Engineer: The binder covers a patch of helices and neighbouring loops on a DUF7793 domain-containing protein from Flavobacteriaceae. The helices expose leucines and aromatic rings, while the loops are mostly polar.

The target sequence is: MEGEYVNMWIEDGILFVEYGDNLGLNQDIASEVIKNRLVFQQNKEYPVFCDTSGVNDTNLQALEKFATEGVLLVSAIAFYTKKPLDYYLTEYFIKTYKIKISAKIFKHKFEALQFLKPYIQ

The starting design, a three-helix minibinder of 82 residues, is: SELRRKFDELAERLNPIITKIEAAGNDQAKIAAYLAELDQAGRMTARVKDLDRRSGTGYYAYTLDAIEPIIEDFERELEAKQ

Predicted starting complex, target first:
């Protein structure tokens, strides 16, 4: 699935989410992304591989929405960070909003996929 | 937003430098050169942190504060191997 803000696909029981570059997230965009993911999942829970490149800038309303509605139908999330500063941006999100699902940040794709493997149904 | 634009501009300078430091292994001359490049961005870094603390979520300030201990660790390593 290719969207205006995010691309999504399922491969080997893992839901991949890839945000667009320099994407500024507000509450409306966050709601649209979450709604589209839930529809795409067809009411089935998945482990999520998330490329965090598009979650660089946001406001409080968007972060709160991702921390609450954004974890619906997500069994675990692996955040893949390619840029050093993205690691700490993602860490702030996880810690500050006390994300309730299993969540980890990875610099290497293979390790992220290994983390998600036990959650594949 | 103006805060996001300033952070993105700073991040474009910082991310490559940090990547190079992480990849330098034990090459002390490269690490020292890259640390000097990070120091040159210090005023812009302080400005972005201040703006975020005054008018933002704290998101960018947390991120920029998190790299300081990493830099200090590399600086100590260089001094110990003189």
């Amino acid at each position: 699935m290719e969207g205006e803000y995010v691309n999504m696909w399922i491969e080997d029981g893992i839901l991949f989410v890839e945000y667009g570059d320099n994407l500024g997230l507000n509450q409306d965009i966050a709601s649209e992304v979450i709604k589209n993911r839930l529809v795409f999942q067809q009411n089935k829970e998945y482990p999520v591989f998330c490329d965090t490149s598009g979650v660089n800038d946001t406001n409080l309303q968007a972060l709160e929405k991702f921390a609450t509605e954004g974890v619906l139908l997500v069994s675990a999330i692996a955040f893949y960070t390619k840029k050093p500063l993205d690691y700490y941006l993602t860490e702030y999100f996880i810690k500050t909003y006390k994300i309730k699902i299993s969540a980890k940040i990875f610099k290497h794709k293979f390790e992220a996929l290994q983390f998600l493997k036990p959650y594949i149904q | 937003s103006e805060l996001r634009r300033k952070f993105d501009e700073l991040a474009e300078r910082l991310n490559p430098i940090i990547t190079k430091i992480e990849a330098a292994g034990n090459d002390q001359a490269k690490i020292a050169a890259y640390l000097a490049e990070l120091d040159q961005a210090g005023r812009m870094t302080a400005r972005v942190k201040d703006l975020d603390r005054r008018s933002g979520t704290g998101y960018y300030a947390y991120t920029l504060d998190a790299i300081e201990p990493i830099i200090e660790d590399f600086e100590r390593e260089l001094e110990a191997k003189q």

How do the two meet?

Analyst: The binder's first helix runs past target Pro84 and Leu85, and its third lies against target Leu85, Tyr88, Leu89 and Tyr92. Binder Tyr59 and Tyr60 reach the target loop around Asp57. All structures and outcomes here are computed, and no experiment supports any statement about binding.

Engineer: Round one pairs I18R in the first helix with I67T in the third. What happens?

Analyst: The modelled interface deteriorates sharply. In the starting design, binder Ile18 rests on target Pro84 and binder Ile67 on target Leu85, whereas the variant has no reliable placement. Putting a charged group and a small polar group against this nonpolar surface is probably unfavorable, though the two effects cannot be separated. The starting design remains the incumbent, meaning the best so far.

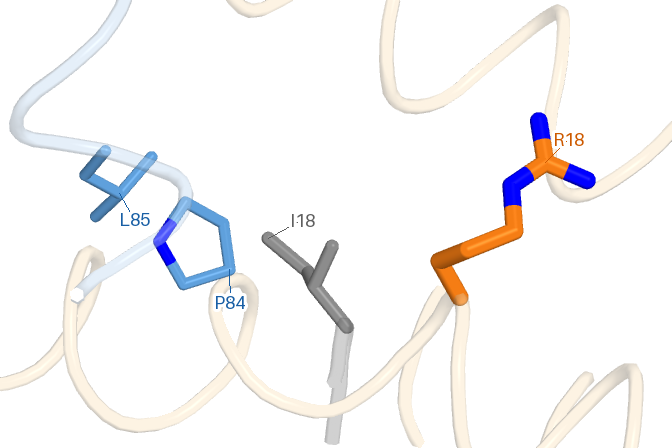
I18R is overlaid on the earlier pose near target Pro84 and Leu85, with the old side chain gray, the new one orange and target residues blue. These views use one predicted model apiece and draw its polar contacts as dashes; the text follows the consensus of the predictions, so the two can differ.

Engineer: What about T19Y, in the first helix?

Analyst: It is predicted to be deleterious and is dropped. Binder Thr19 only grazes target Pro84, and with tyrosine there the binding arrangement becomes uncertain. The larger ring may be hard to accommodate at the rim, but the contacts do not establish a cause.

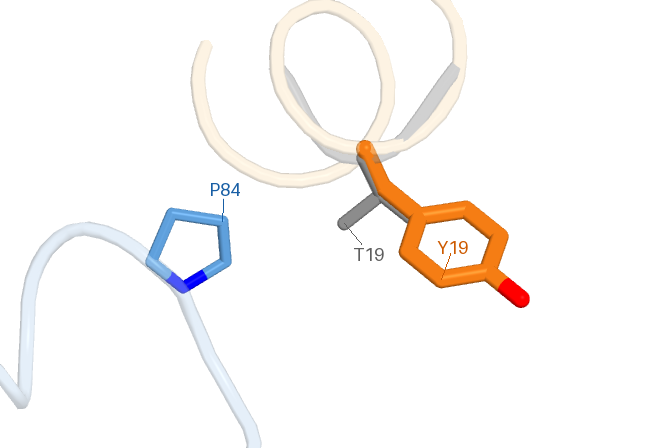
T19Y is superimposed on the earlier pose beside target Pro84.

Engineer: Round three combines Y59W, in the loop before the third helix, with E79K, near that helix's end.

Analyst: This variant is less likely to bind, by the model, so the incumbent stays. Binder Tyr59 sits against target Thr58, Leu89 and Tyr92, while binder Glu79 has no consistent partner. No convincing complex emerges after the changes. Tryptophan might fit the tyrosine's space poorly, but the charge reversal could also contribute.

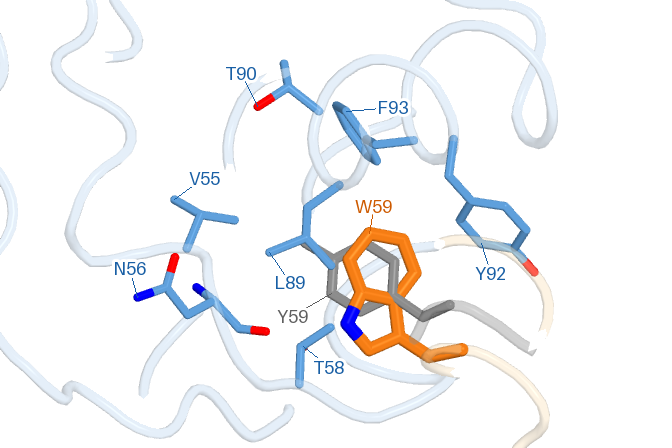
Y59W is placed on the earlier pose among target residues including Thr58, Leu89 and Tyr92.

Engineer: How does A66W, in the third helix, fare?

Analyst: The modelled interaction gets weaker, and alanine is kept. The methyl group of binder Ala66 lies against target Tyr88, and the tryptophan variant cannot be positioned with confidence. The helix plausibly approaches too closely here to admit a double ring.

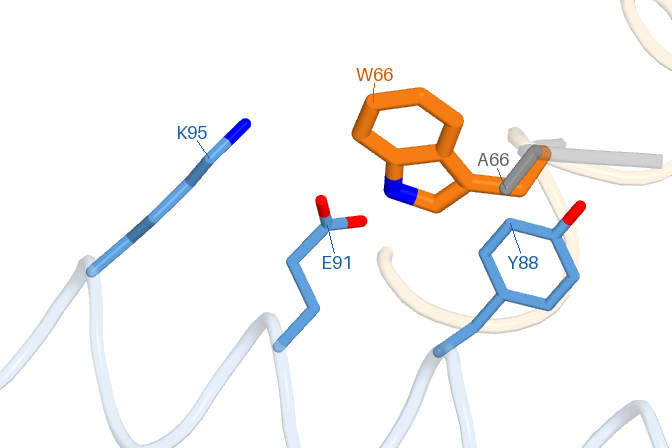
A66W is shown with target Tyr88, Glu91 and Lys95.

Engineer: And F7I with I18A, both in the first helix?

Analyst: The pair is predicted to be damaging and is set aside. Binder Phe7 touches target Leu89 and binder Ile18 touches target Pro84 beforehand, but the variant's contacts are uncertain. Both replacements are smaller, so lost nonpolar coverage is a reasonable guess, with neither change singled out.

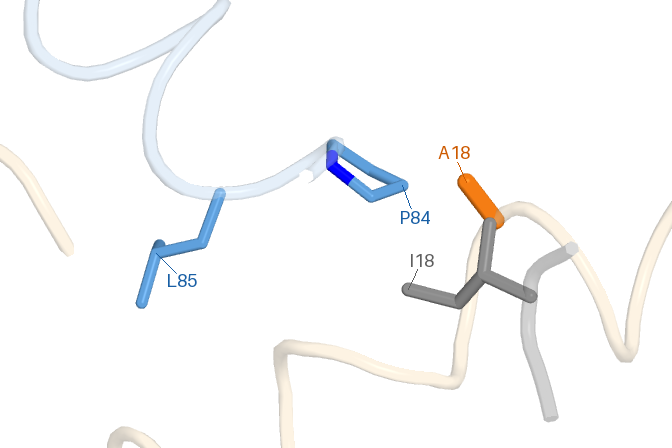
I18A appears beside target Pro84 and Leu85.

Engineer: Round six is Y60F, at the start of the third helix.

Analyst: The modelled interface improves greatly, making this the incumbent. Binder Tyr60 hydrogen-bonds to target Asp57 and the backbone of target Asn56, and touches target Leu89. Phe60, lacking the hydroxyl, simply rests against Asp57, and the binder shifts. Binder Ile18 gains target Leu85 and Tyr88, and binder Glu22 gains a hydrogen bond to that tyrosine. Meanwhile, binder Phe7 leaves target Leu89, and binder Asn15 loses its packing against target Lys83 and Leu85. The hydroxyl's bonds may have favored a position that suits the rest of the interface less well.

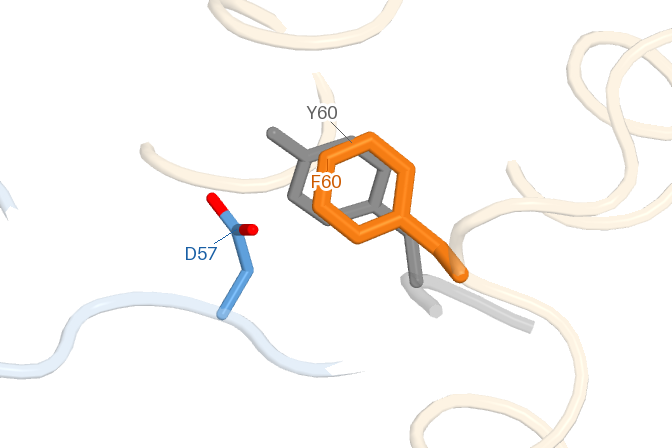
Y60F is shown near target Asp57, with the old binder overlaid on the new pose.

Engineer: What does D65A, in the third helix, do to that incumbent?

Analyst: It is predicted to be deleterious and is not kept. Either residue at binder position 65 only brushes target Tyr92. Binder Tyr62 gains hydrogen bonds to the backbone of target Tyr92 and Phe93, plus packing against Phe93, but binder Ile67 loses target Leu85. That nonpolar contact may matter more than the added bonds.

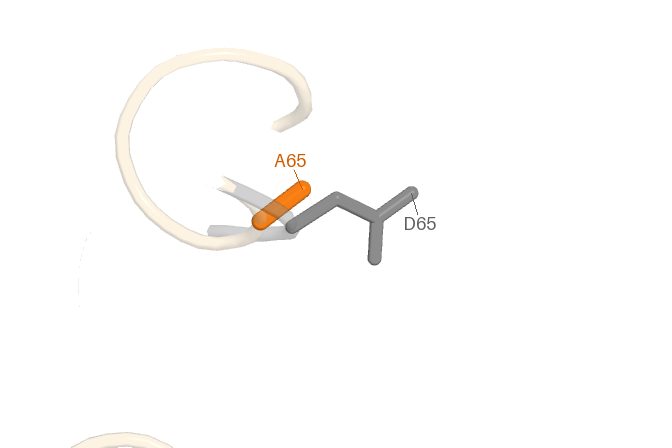
D65A is shown with no target residue near enough to draw.

Engineer: What about T63V, on the same helix?

Analyst: The variant is far less likely to bind, by the model, so threonine stays. Binder Thr63 lies against target Leu89, and with valine no dependable pose appears. The two side chains are similar in shape, with a methyl replacing a hydroxyl. This hints that the hydroxyl matters, although it shows no hydrogen bond to the target that would explain why.

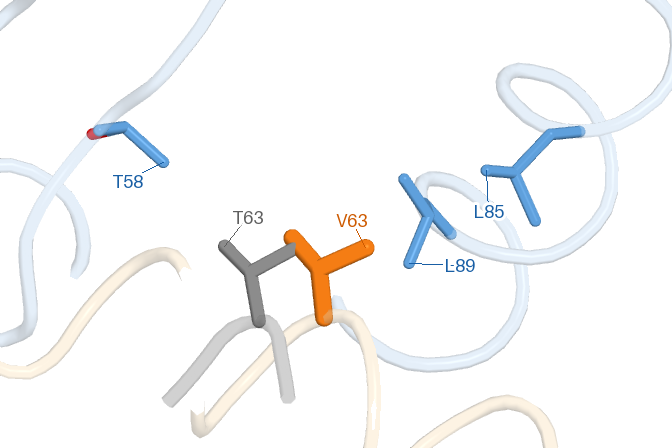
T63V is overlaid on the earlier pose with target Thr58, Leu85 and Leu89.

Engineer: Round nine is R4Y, early in the first helix.

Analyst: The modelled interaction gets much weaker, and the incumbent holds. Binder Arg4 forms a salt bridge with target Asp57. Tyrosine still hydrogen-bonds to that carboxylate but offers no opposite charge, which probably explains part of the cost. Binder Tyr62 also gains a bond to the backbone of target Phe93 while losing target Tyr97, and binder Ile67 comes off target Leu85.

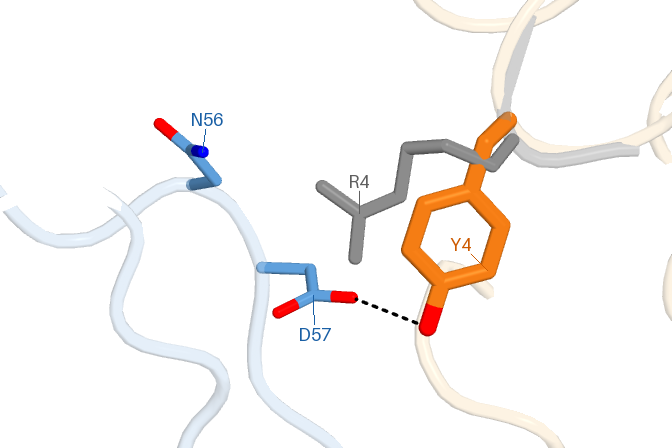
R4Y is drawn with target Asn56 and Asp57.

Engineer: How about Y62W, in the third helix?

Analyst: It is predicted to be beneficial and joins Y60F in the incumbent. Binder Tyr62 contacts target Leu63, Tyr92, Thr96 and Tyr97. Trp62 keeps Leu63 and Tyr92 and exchanges the others for target Phe93. Its broad indole ring probably covers this leucine and aromatic surface more effectively.

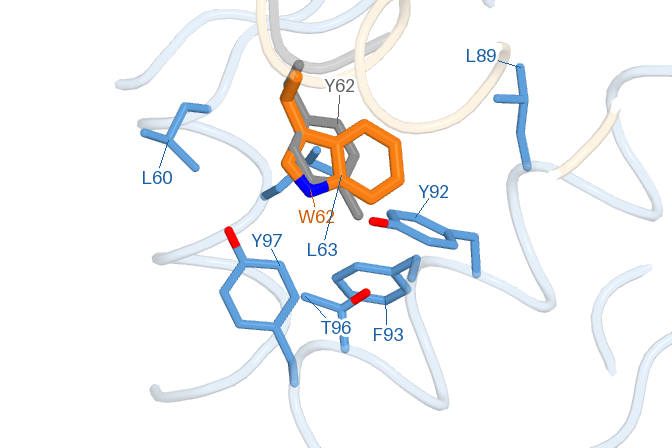
Y62W is shown among target residues including Leu63, Tyr92, Phe93, Thr96 and Tyr97.

Engineer: And D8N, in the first helix?

Analyst: The modelled interface deteriorates severely, so aspartate is retained. Neither side chain has a stable contact with the target. Elsewhere, binder Tyr59 loses its hydrogen bond to the backbone of target Leu25, along with its bond and packing to target Asp57. New packing of binder Arg4 against Asp57, and of binder Trp62 against target Tyr97, apparently fails to compensate. How removing this charge disturbs the loop is unclear.

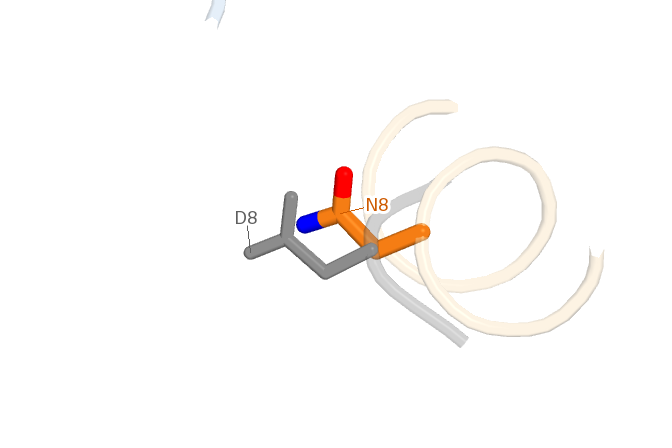
D8N is pictured with no target residue within drawing range.

Engineer: Round twelve combines I18L in the first helix with Y59L in the loop.

Analyst: Together they are predicted to be highly damaging, and neither is carried forward. Binder Leu18 keeps target Pro84 and Leu85 but loses target Tyr88. Binder Tyr59 hydrogen-bonds to target Asp57 and the Leu25 backbone and lies along target Asp57, Thr58 and Asn59, whereas leucine merely skims Asp57 and Thr58. Binder Asn15 regains target Lys83. Losing the tyrosine's reach and hydroxyl looks costly, but either change could contribute.

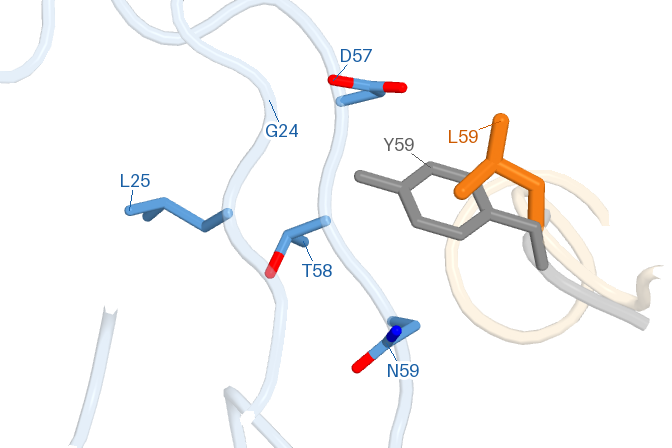
Y59L is shown with target Gly24, Leu25, Asp57, Thr58 and Asn59.

Engineer: What does A11V, in the first helix, do?

Analyst: The modelled interaction becomes far weaker, leaving the incumbent in place. Binder Ala11 hardly reaches target Leu85. Valine makes fuller contact, but binder Ile67 loses its hold on that same leucine. The exchange may be a poor one in this sequence.

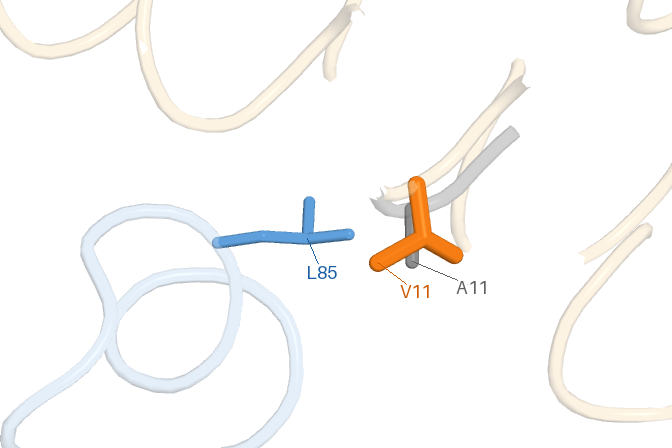
A11V is drawn beside target Leu85.

Engineer: Round fourteen pairs A11V with E72A, in the third helix.

Analyst: This combination is predicted to be advantageous, and both changes enter the incumbent. Binder Val11 again meets target Leu85, and now binder Ile67 keeps its contact, although binder Tyr59 loses its bond to the backbone of target Leu25. Comparison with the previous round shows that E72A makes the difference when valine is present. Neither glutamate nor alanine at binder position 72 steadily touches the target, so the effect is presumably indirect, perhaps through charge or helix stability. What E72A does alone is unknown.

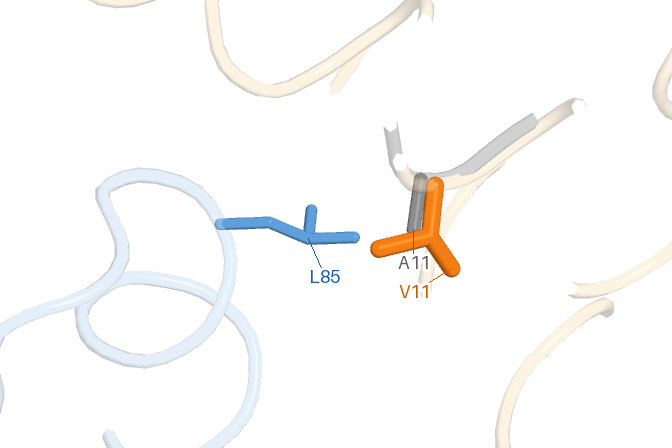
A11V, in the variant also carrying E72A, is drawn beside target Leu85.

Engineer: What about Y34I, in the second helix?

Analyst: It is predicted to be roughly neutral, and the incumbent is unchanged. Neither tyrosine nor isoleucine at this binder position engages the target consistently, which fits the lack of effect.

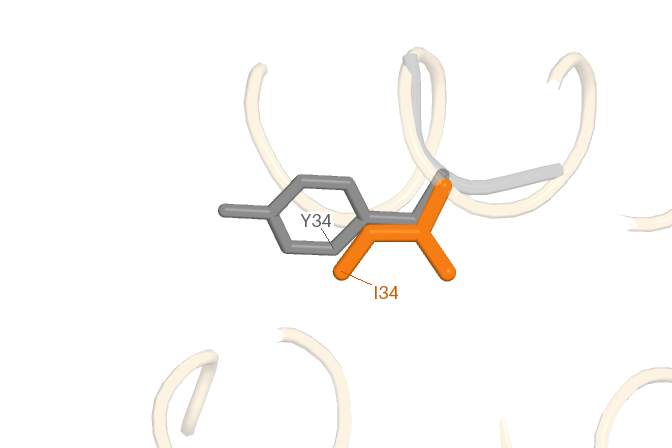
Y34I is shown without target residues, as none lies close enough.

Engineer: And G56A, in the loop before the third helix?

Analyst: That design is much less likely to bind, by the model, so glycine stays. Binder position 56 has no lasting target contact either way. Binder Arg4 gains a hydrogen bond to the backbone of target Asn56, while binder Leu14 loses target Leu85. Glycine allows backbone angles that alanine disfavors, so a strained loop might alter how the helices sit.

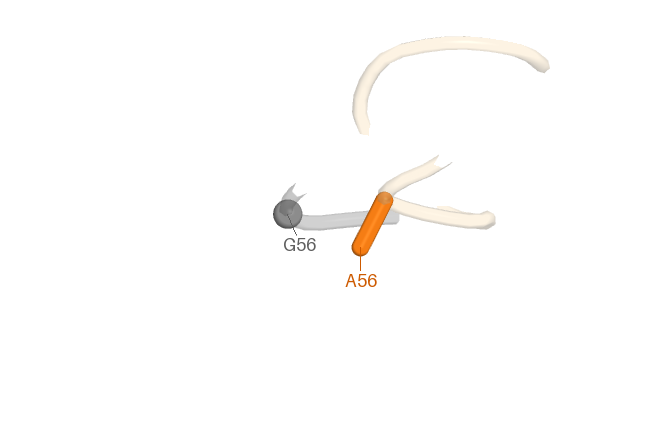
G56A appears with no target residue close enough to include.

Engineer: Which design comes out best overall?

Analyst: The one carrying A11V, Y60F, Y62W and E72A. Its modelled interface is greatly improved over the start and is predicted with confidence.

Its sequence is: SELRRKFDELVERLNPIITKIEAAGNDQAKIAAYLAELDQAGRMTARVKDLDRRSGTGYFAWTLDAIEPIIADFERELEAKQ

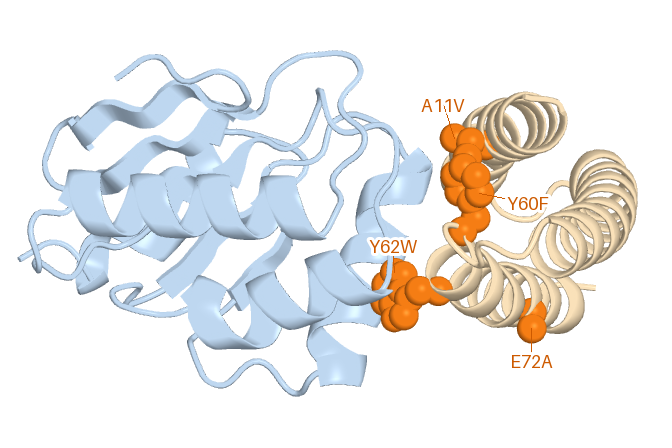
The whole final complex is shown with the target pale blue, the binder pale orange and side chains that differ from the start as orange spheres.

Engineer: So what does this target want from a binder?

Analyst: The predictions favor a closely fitted nonpolar centre. Binder Val11, Leu14, Ile18 and Ile67 gather around target Leu85, though the valine is favored only alongside E72A. Binder Ile70 and Phe74 cover target Tyr88, and the small Ala66 and Pro69 meet target Tyr92. A large aromatic suits binder position 62, where tryptophan ends up against target Leu60, Leu63, Tyr92 and Phe93. Next to target Leu89, binder Thr63 is preferred over valine.

At the polar edges, the predictions favor matched partners. Target Asp57 takes a positive charge from binder Arg4, a hydrogen bond from binder Tyr59 and a ring without a hydroxyl from binder Phe60. Binder Asn15 bonds to the backbone of target Leu85, and binder Glu22 pairs with target Lys107 and Tyr88.

They disfavor bulky rings at binder positions 19 and 66, at least in the starting pose, and replacing binder Ile18 or Tyr59, though that evidence comes only from paired changes. They also argue for keeping binder Asp8, Gly56 and Asp65 despite little direct contact, and for avoiding changes that pull binder Leu14 or Ile67 away from target Leu85.